# Nanobody replacements against a prophage protein

Target, a prophage protein (possibly a single domain of it): MQIKVNNVQLVASPSEFRVTLLDLDDADSSVRTSDGRLNRDRVRVIRQIEIGWSALTTVQIKQILDAMEDVFFDFTFPDPKAGGYITRKMYVGDRPSPVAFERNGVLWWKDLKFTLTEQ

Starting nanobody (VHH): EVQLVESGGGLVQPGRSLTLSCAASGFIYGYDIMGWYRQAPGKQRELVAAIRSRRTHYADSVKGRFTISRDNAKNSIYLQMNSLRPEDTALYYCARIDSTPGSVRIVWGQGTQVTVSS

The two are predicted to dock like this:
Amino acid sequence: MQIKVNNVQLVASPSEFRVTLLDLDDADSSVRTSDGRLNRDRVRVIRQIEIGWSALTTVQIKQILDAMEDVFFDFTFPDPKAGGYITRKMYVGDRPSPVAFERNGVLWWKDLKFTLTEQ
Amino acid sequence: EVQLVESGGGLVQPGRSLTLSCAASGFIYGYDIMGWYRQAPGKQRELVAAIRSRRTHYADSVKGRFTISRDNAKNSIYLQMNSLRPEDTALYYCARIDSTPGSVRIVWGQGTQVTVSS
């Protein structure tokens, strides 16, 4: 799985990846036209993505956190509806809470998870 | 309940500057994204600029000319618009994008008109 953020491949493949498709009405143009028809072009399908890693090194987690720091970023991912990789402008919807642990003197980070929402 | 009130719009000549303000009622911003959107007549509402924490984002059409900023003490965000062009004419909206996981909610202000013409 070749996930990219701003066209740069992430340093570690996720252990959790879920794509949810949402049908959204355009709140600004959800009113009927003057002839009473609903404008179908105002209905949008957006993606929400749950992405996570079971364990990361300190270097890997820093690179992933840095990649996700922008307010909005281009996210390239495999999409079940498109049948292939697509790119969408996304934002992080939550602050990550990874858990540190140490084994044999080496620091690891587990349970890094994001929910990404299409702009 | 969250309310956003924009101000600072007006009629200006090309090449001039304007500062838009957006005051939020009754809360301190968390991890939510605050931003400015604009909608010209007959066009879709489009992102202009956004801010979260110490990070900003700009539409390509305004980079280098517009600057978004935040004043937490006044619970407000601003848009400094320099080198204004006729194509910047639009109704400008302040927005709060909810950062709660699974949410797609956006809170909108009522908008302030910016008109750039001779």

The site combined a hydrophobic patch (V71, F72, Y91), an acidic loop (E69, D70), the V92 to R95 segment, and strands carrying L24, I46 and Q48. Binder I33, L47, A50, H57 and I97 initially surrounded target F72, while CDR2 reached the acidic loop and CDR3 crossed the strands.

All structures here were modeled, so every effect on binding is a prediction rather than a measurement. Numbering is sequential along each chain, not Kabat or IMGT. Replacements are always in the binder, and "the parent" means the best design at that point.

## 1. H57T + V104A

This mutant ranked about level with the starting design. In CDR2, T57 kept the histidine's contact with target F72 and added V71. In CDR3, A104 still met target L24 but lost I46, while the neighboring S103 backbone gained a hydrogen bond to target Q48. The start remained the parent.

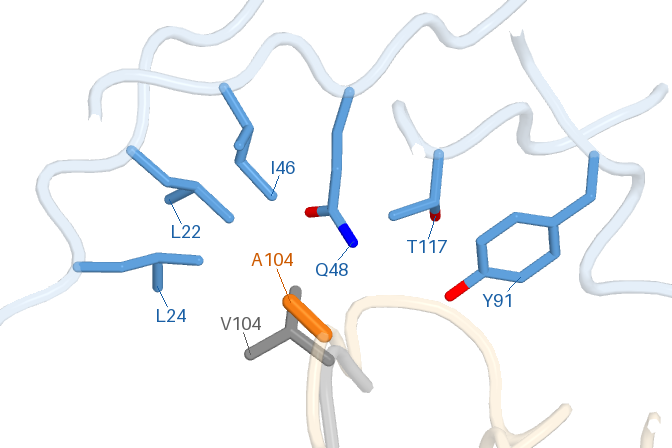
V104A near target L24 and I46, with the old side chain gray, the new one orange and target residues blue. Throughout, dashed lines are the polar contacts of just the one model drawn; a bond that most other predictions lack is treated as absent in the text.

## 2. V104A

Alone, V104A also had a neutral predicted effect and was not kept. Valine had rested against target L24 and I46, which alanine only grazed. This hydrophobic contact apparently contributed little in the starting design.

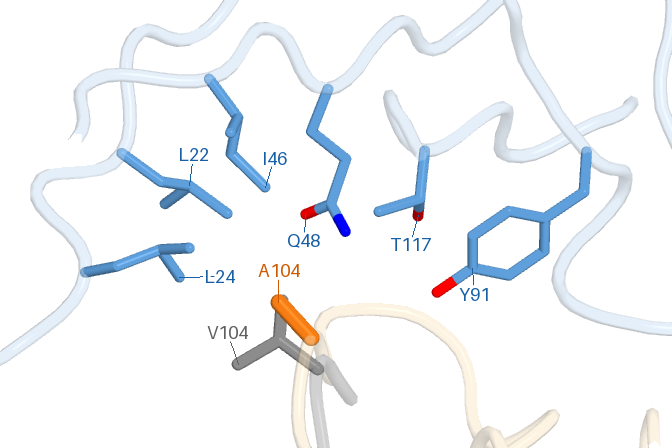
V104A with target L24, I46, Y91 and T117.

## 3. I97F + P101T

The pair was predicted to bind better and became the parent. In CDR3, F97 met the same target residues as isoleucine, F72 and Y91, where a flat ring may have suited the aromatic surroundings. T101 turned proline's packing against target D94 into backbone and side-chain hydrogen bonds. Binder R55 also switched its salt bridge from target E69 to D70. Neither replacement could be credited separately.

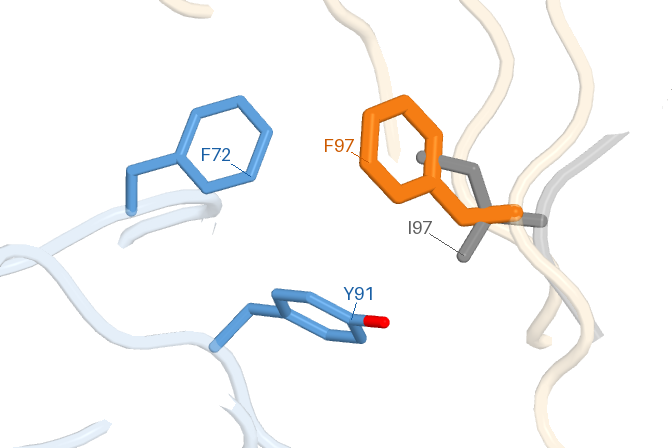
I97F beside target F72 and Y91.

## 4. R52Y + R55L

These CDR2 replacements ranked far worse. In the parent, R52 donated a hydrogen bond to the backbone of target V92, and R55 lay against target E69 while pairing with D70. The mutant lacked both positive charges and could not be placed reliably on the target, leaving no new contacts to interpret.

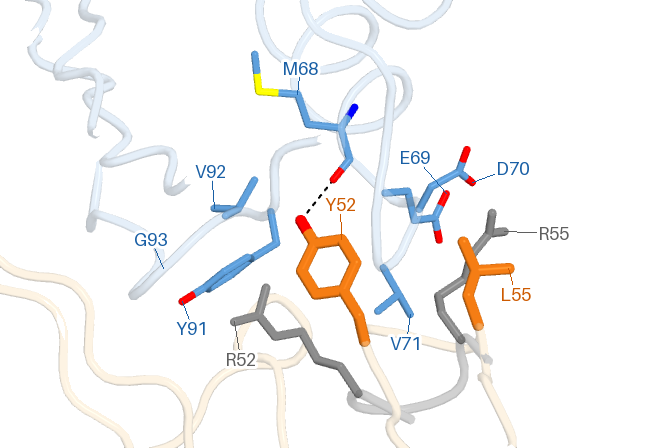
R52Y + R55L with target E69, D70, V71 and V92.

## 5. Y31L + G102T

The predicted effect was strongly negative. Y31 in CDR1 had covered target V92, D94 and R95, whereas leucine reached only R95. In CDR3, T102 lost glycine's backbone hydrogen bond to target Q48. The binder shifted, and its V104 left target L24 and I46. Glycine permits backbone angles that threonine disfavors, so a distorted loop was plausible, though G102T was not tested alone.

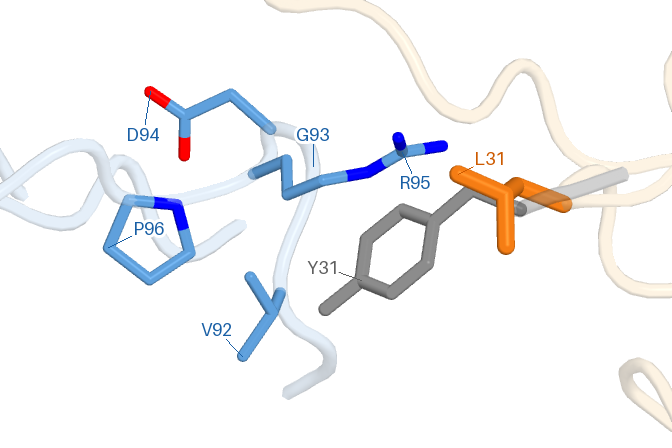
Y31L beside target V92, D94 and R95.

## 6. R52V

R52V was expected to give a weaker binder. Valine settled against target V71, but its side chain could not replace arginine's hydrogen bond to the V92 backbone. Binder R55 also lost its salt bridge with target D70. New contacts from binder S99 to target Q48 and Y91 apparently did not compensate.

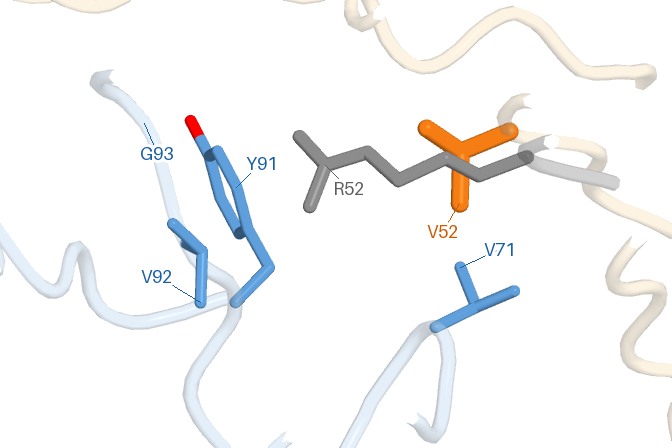
R52V with target V71, Y91, V92 and G93.

## 7. R52Y

On its own, R52Y underperformed badly in silico. Arginine's bond to the target V92 backbone gave way to a complex with no dependable binding geometry, so this replacement was enough to reproduce the setback of mutant 4. A rigid ring may not have fitted where a flexible side chain reached the backbone.

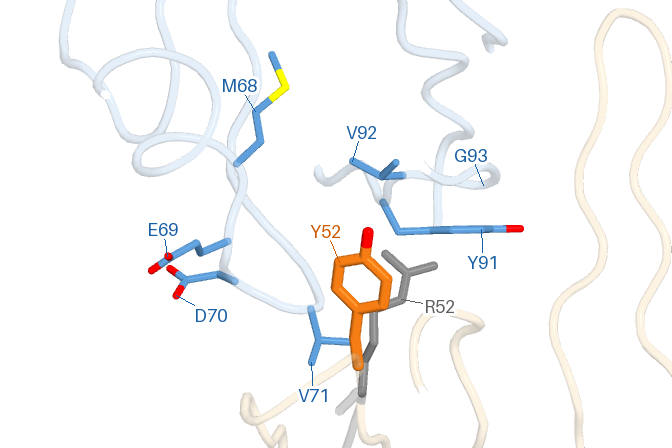
R52Y among target M68 to V71 and Y91 to G93.

## 8. Y31I + R55K

This combination ranked about the same, leaving the parent in place. I31 contacted target Y91 and G93 instead of V92, D94 and R95, and K55 stayed against target E69 without the D70 salt bridge. Binder S99 and T100 gained hydrogen bonds to target Y91 and Q48, respectively, perhaps offsetting the losses. An aromatic residue at binder position 31 was dispensable here.

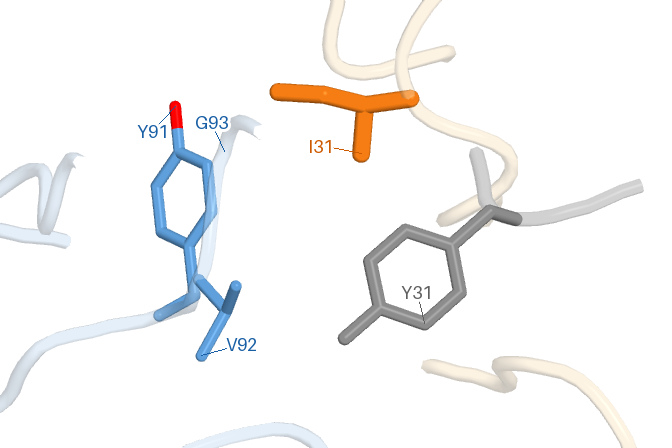
Y31I near target Y91, V92 and G93, with the old binder overlaid on the new pose.

## 9. R55Y

R55Y was predicted to bind about as well as the parent and was not retained. Tyrosine preserved the packing against target E69 but gave up the salt bridge to D70, while binder R52 gained a hydrogen bond to the target G93 backbone. Surface salt bridges compete with water, which may explain why this one was expendable.

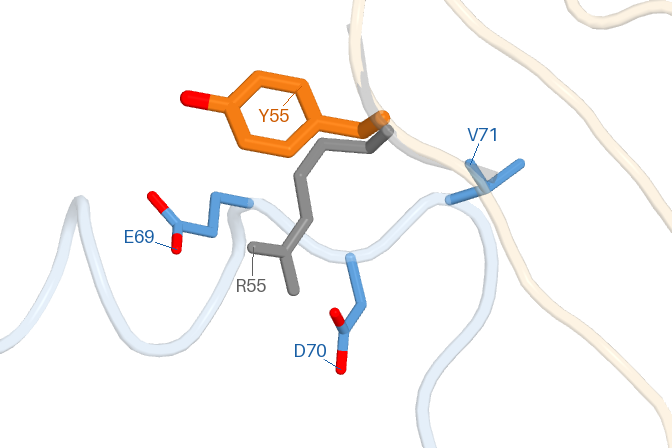
R55Y beside target E69, D70 and V71.

## 10. R55K + H57K

The two lysines left the ranking essentially unchanged, and the parent stood. K55 formed a salt bridge with target E69 in place of D70. K57 kept target V71 but lost F72 and came close to the like charge of target K89. New hydrogen bonds, from binder R52 to the target G93 backbone and from binder S99 to target T117, may have balanced that cost.

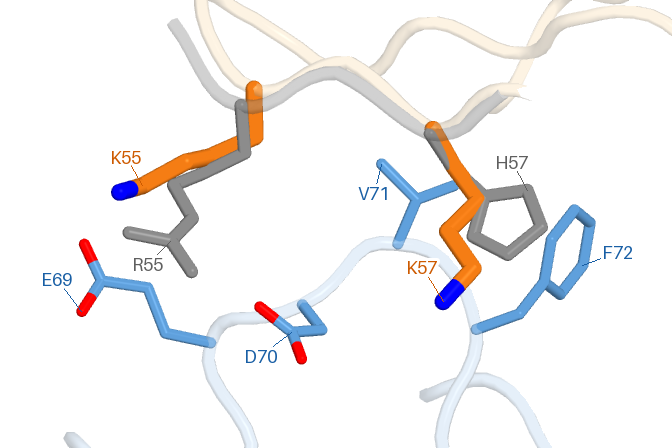
R55K + H57K with target E69, D70, V71 and F72.

## 11. G30D

G30D outperformed the parent in silico and was carried forward. This CDR1 glycine had made no lasting target contact, and aspartate only brushed target R95. Binder T101 meanwhile lost its backbone hydrogen bond to target D94. Attraction to the arginine or a less flexible loop could have helped, but the contacts did not explain the gain.

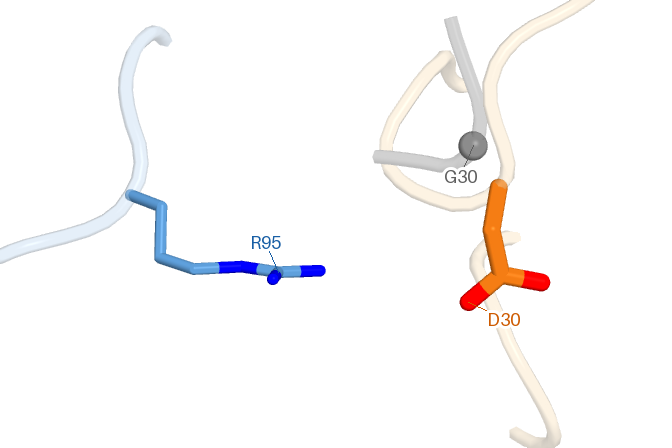
G30D near target R95.

## 12. Y31R + T101R

With these two arginines, the nanobody was predicted to bind worse. R31 gave up tyrosine's packing across target V92, D94 and R95 for a marginal contact with the similarly charged R95. R101 lay against target D94 but lost threonine's hydrogen bond and formed no salt bridge. Placing a positive charge near an acid did not guarantee pairing.

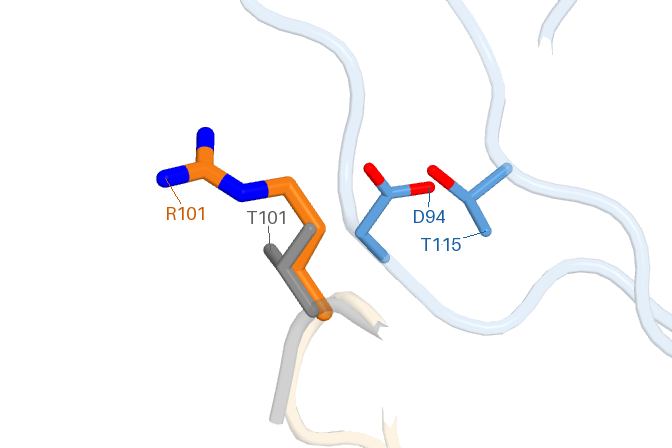
T101R with target D94 and T115.

## 13. D32I + T101P

The predicted effect was positive, making this mutant the parent. Neither aspartate nor isoleucine at CDR1 position 32 contacted the target consistently. The restored P101 rested on target E50, replacing threonine's hydrogen bond to D94, and binder V104 lost target L24.

Binder R52 also moved from the target V92 backbone to that of M68, E69 and D70. Arginine can donate hydrogen bonds to several carbonyls at once, so the benefit may have been indirect, although the two replacements were not separated.

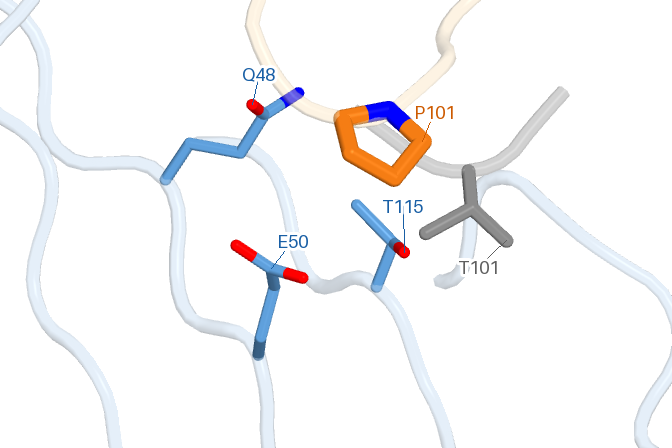
T101P near target Q48, E50 and T115, with the old binder overlaid on the new pose.

## 14. S99T

S99T ranked worse. In CDR3, serine had hydrogen-bonded to target Q48 and T117 while sitting against Y91, but threonine merely skimmed G93 and D94. Binder R52 also returned to target V92, losing its bonds to M68 through D70. The extra methyl group probably kept the hydroxyl out of a snug polar site.

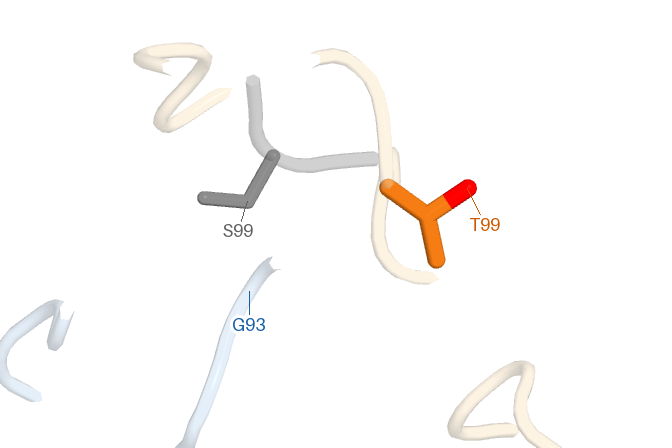
S99T near target G93, with the old binder overlaid on the new pose.

## 15. Y31W + F97W

The double tryptophan mutant was expected to be a weaker binder. W31 kept target D94 and R95, added V92 and P96, and hydrogen-bonded to the G93 backbone, while W97 stayed on target F72 and Y91. However, binder H57 lost target V71 and binder P101 lost target E50. One or both larger rings may have disturbed the fit elsewhere.

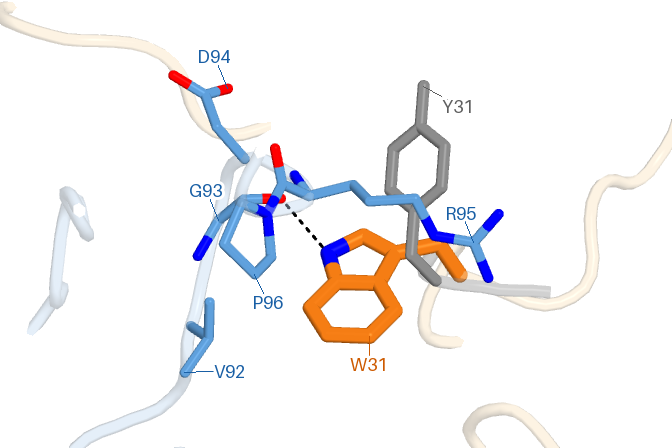
Y31W along target V92 to P96.

## 16. Y31F + F97L

This pair performed much like the parent in silico and was not adopted. F31 retained target D94 and R95 and added V92, suggesting that tyrosine's hydroxyl was unnecessary. L97 still contacted target F72 and Y91. Binder R52 moved back to the target V92 backbone without an overall penalty, so its choice of partner probably could not explain mutants 13 and 14 by itself.

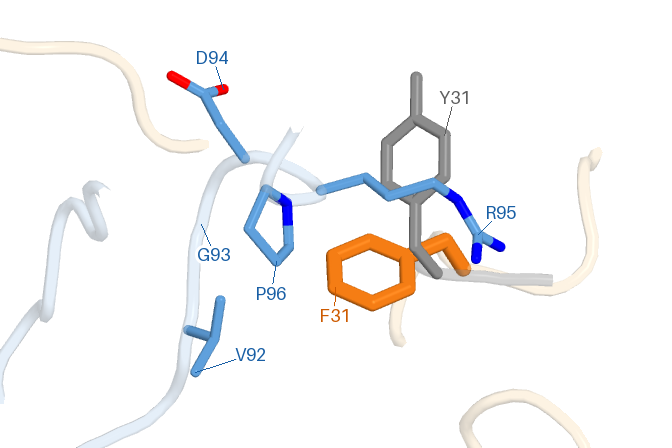
Y31F beside target V92, D94 and R95.

## 17. I28T + F97E

Together, these replacements had a negative predicted effect. CDR1 position 28 made no stable target contact before or after. E97 touched target Y91 and hydrogen-bonded to it, but lost F72. A carboxylate is costly to strip of water in a hydrophobic patch, making F97E the likelier cause, though it was not isolated.

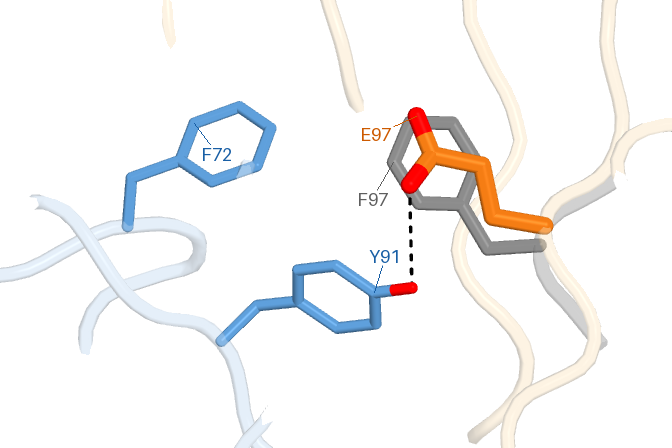
F97E with target F72 and Y91.

## 18. R52N + T100L

This mutant underperformed the parent in silico. N52 touched target V71 and kept a hydrogen bond to the E69 backbone, but lost those to M68 and D70. In CDR3, L100 preserved threonine's backbone bond to target Q48. Losing arginine's reach and charge seemed the more likely problem, consistent with the other replacements at position 52.

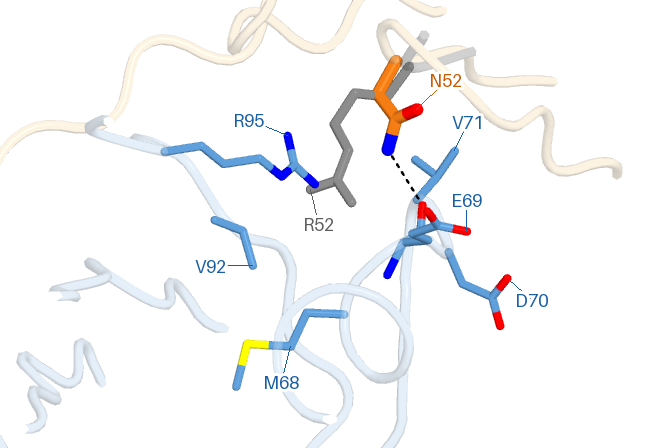
R52N among target M68, E69, D70 and V71.

## The best design and what the target wants

Mutant 13 was the overall best, carrying G30D + D32I + I97F relative to the start, with position 101 back at proline. It ranked far better than the starting nanobody, and its interface was predicted with moderate confidence.

Final sequence: EVQLVESGGGLVQPGRSLTLSCAASGFIYDYIIMGWYRQAPGKQRELVAAIRSRRTHYADSVKGRFTISRDNAKNSIYLQMNSLRPEDTALYYCARFDSTPGSVRIVWGQGTQVTVSS

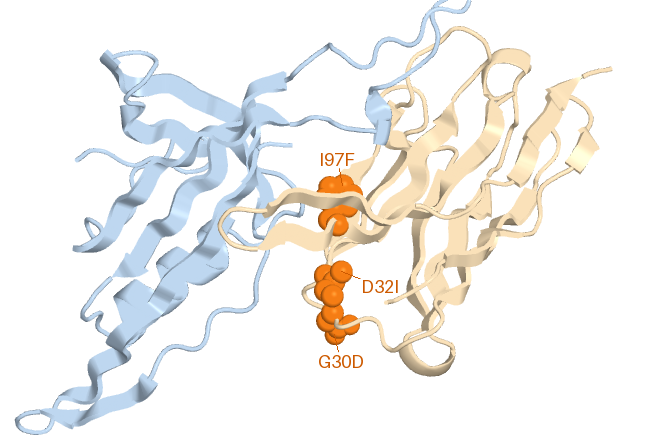
The final complex, with the target pale blue, the binder pale orange and side chains that differ from the start as orange spheres.

The predictions favored hydrophobic cover over target V71, F72 and Y91, supplied by binder I33, L47, A50, H57 and F97, with leucine also tolerated at 97 alongside Y31F. Around that patch, they favored precise polar contacts: arginine at binder position 52 to reach the target backbone, and a small serine at 99 to meet target Q48 and T117. The backbones of binder T100 and G102 also held target Q48.

In CDR1, the preference was for aspartate at 30 and an uncharged packing residue such as tyrosine or phenylalanine at 31, while I32 was favored together with P101. Binder positions 55, 57 and 104 were more forgiving.

The clearest replacements to avoid were R52Y, R52V and S99T, each predicted to weaken binding on its own. Paired mutants argued more tentatively against a charge at 31 or 97, tryptophan at both, and replacing G102. Overall, the predictions favored side chains that preserved the fit across the whole site over those that simply added local contacts.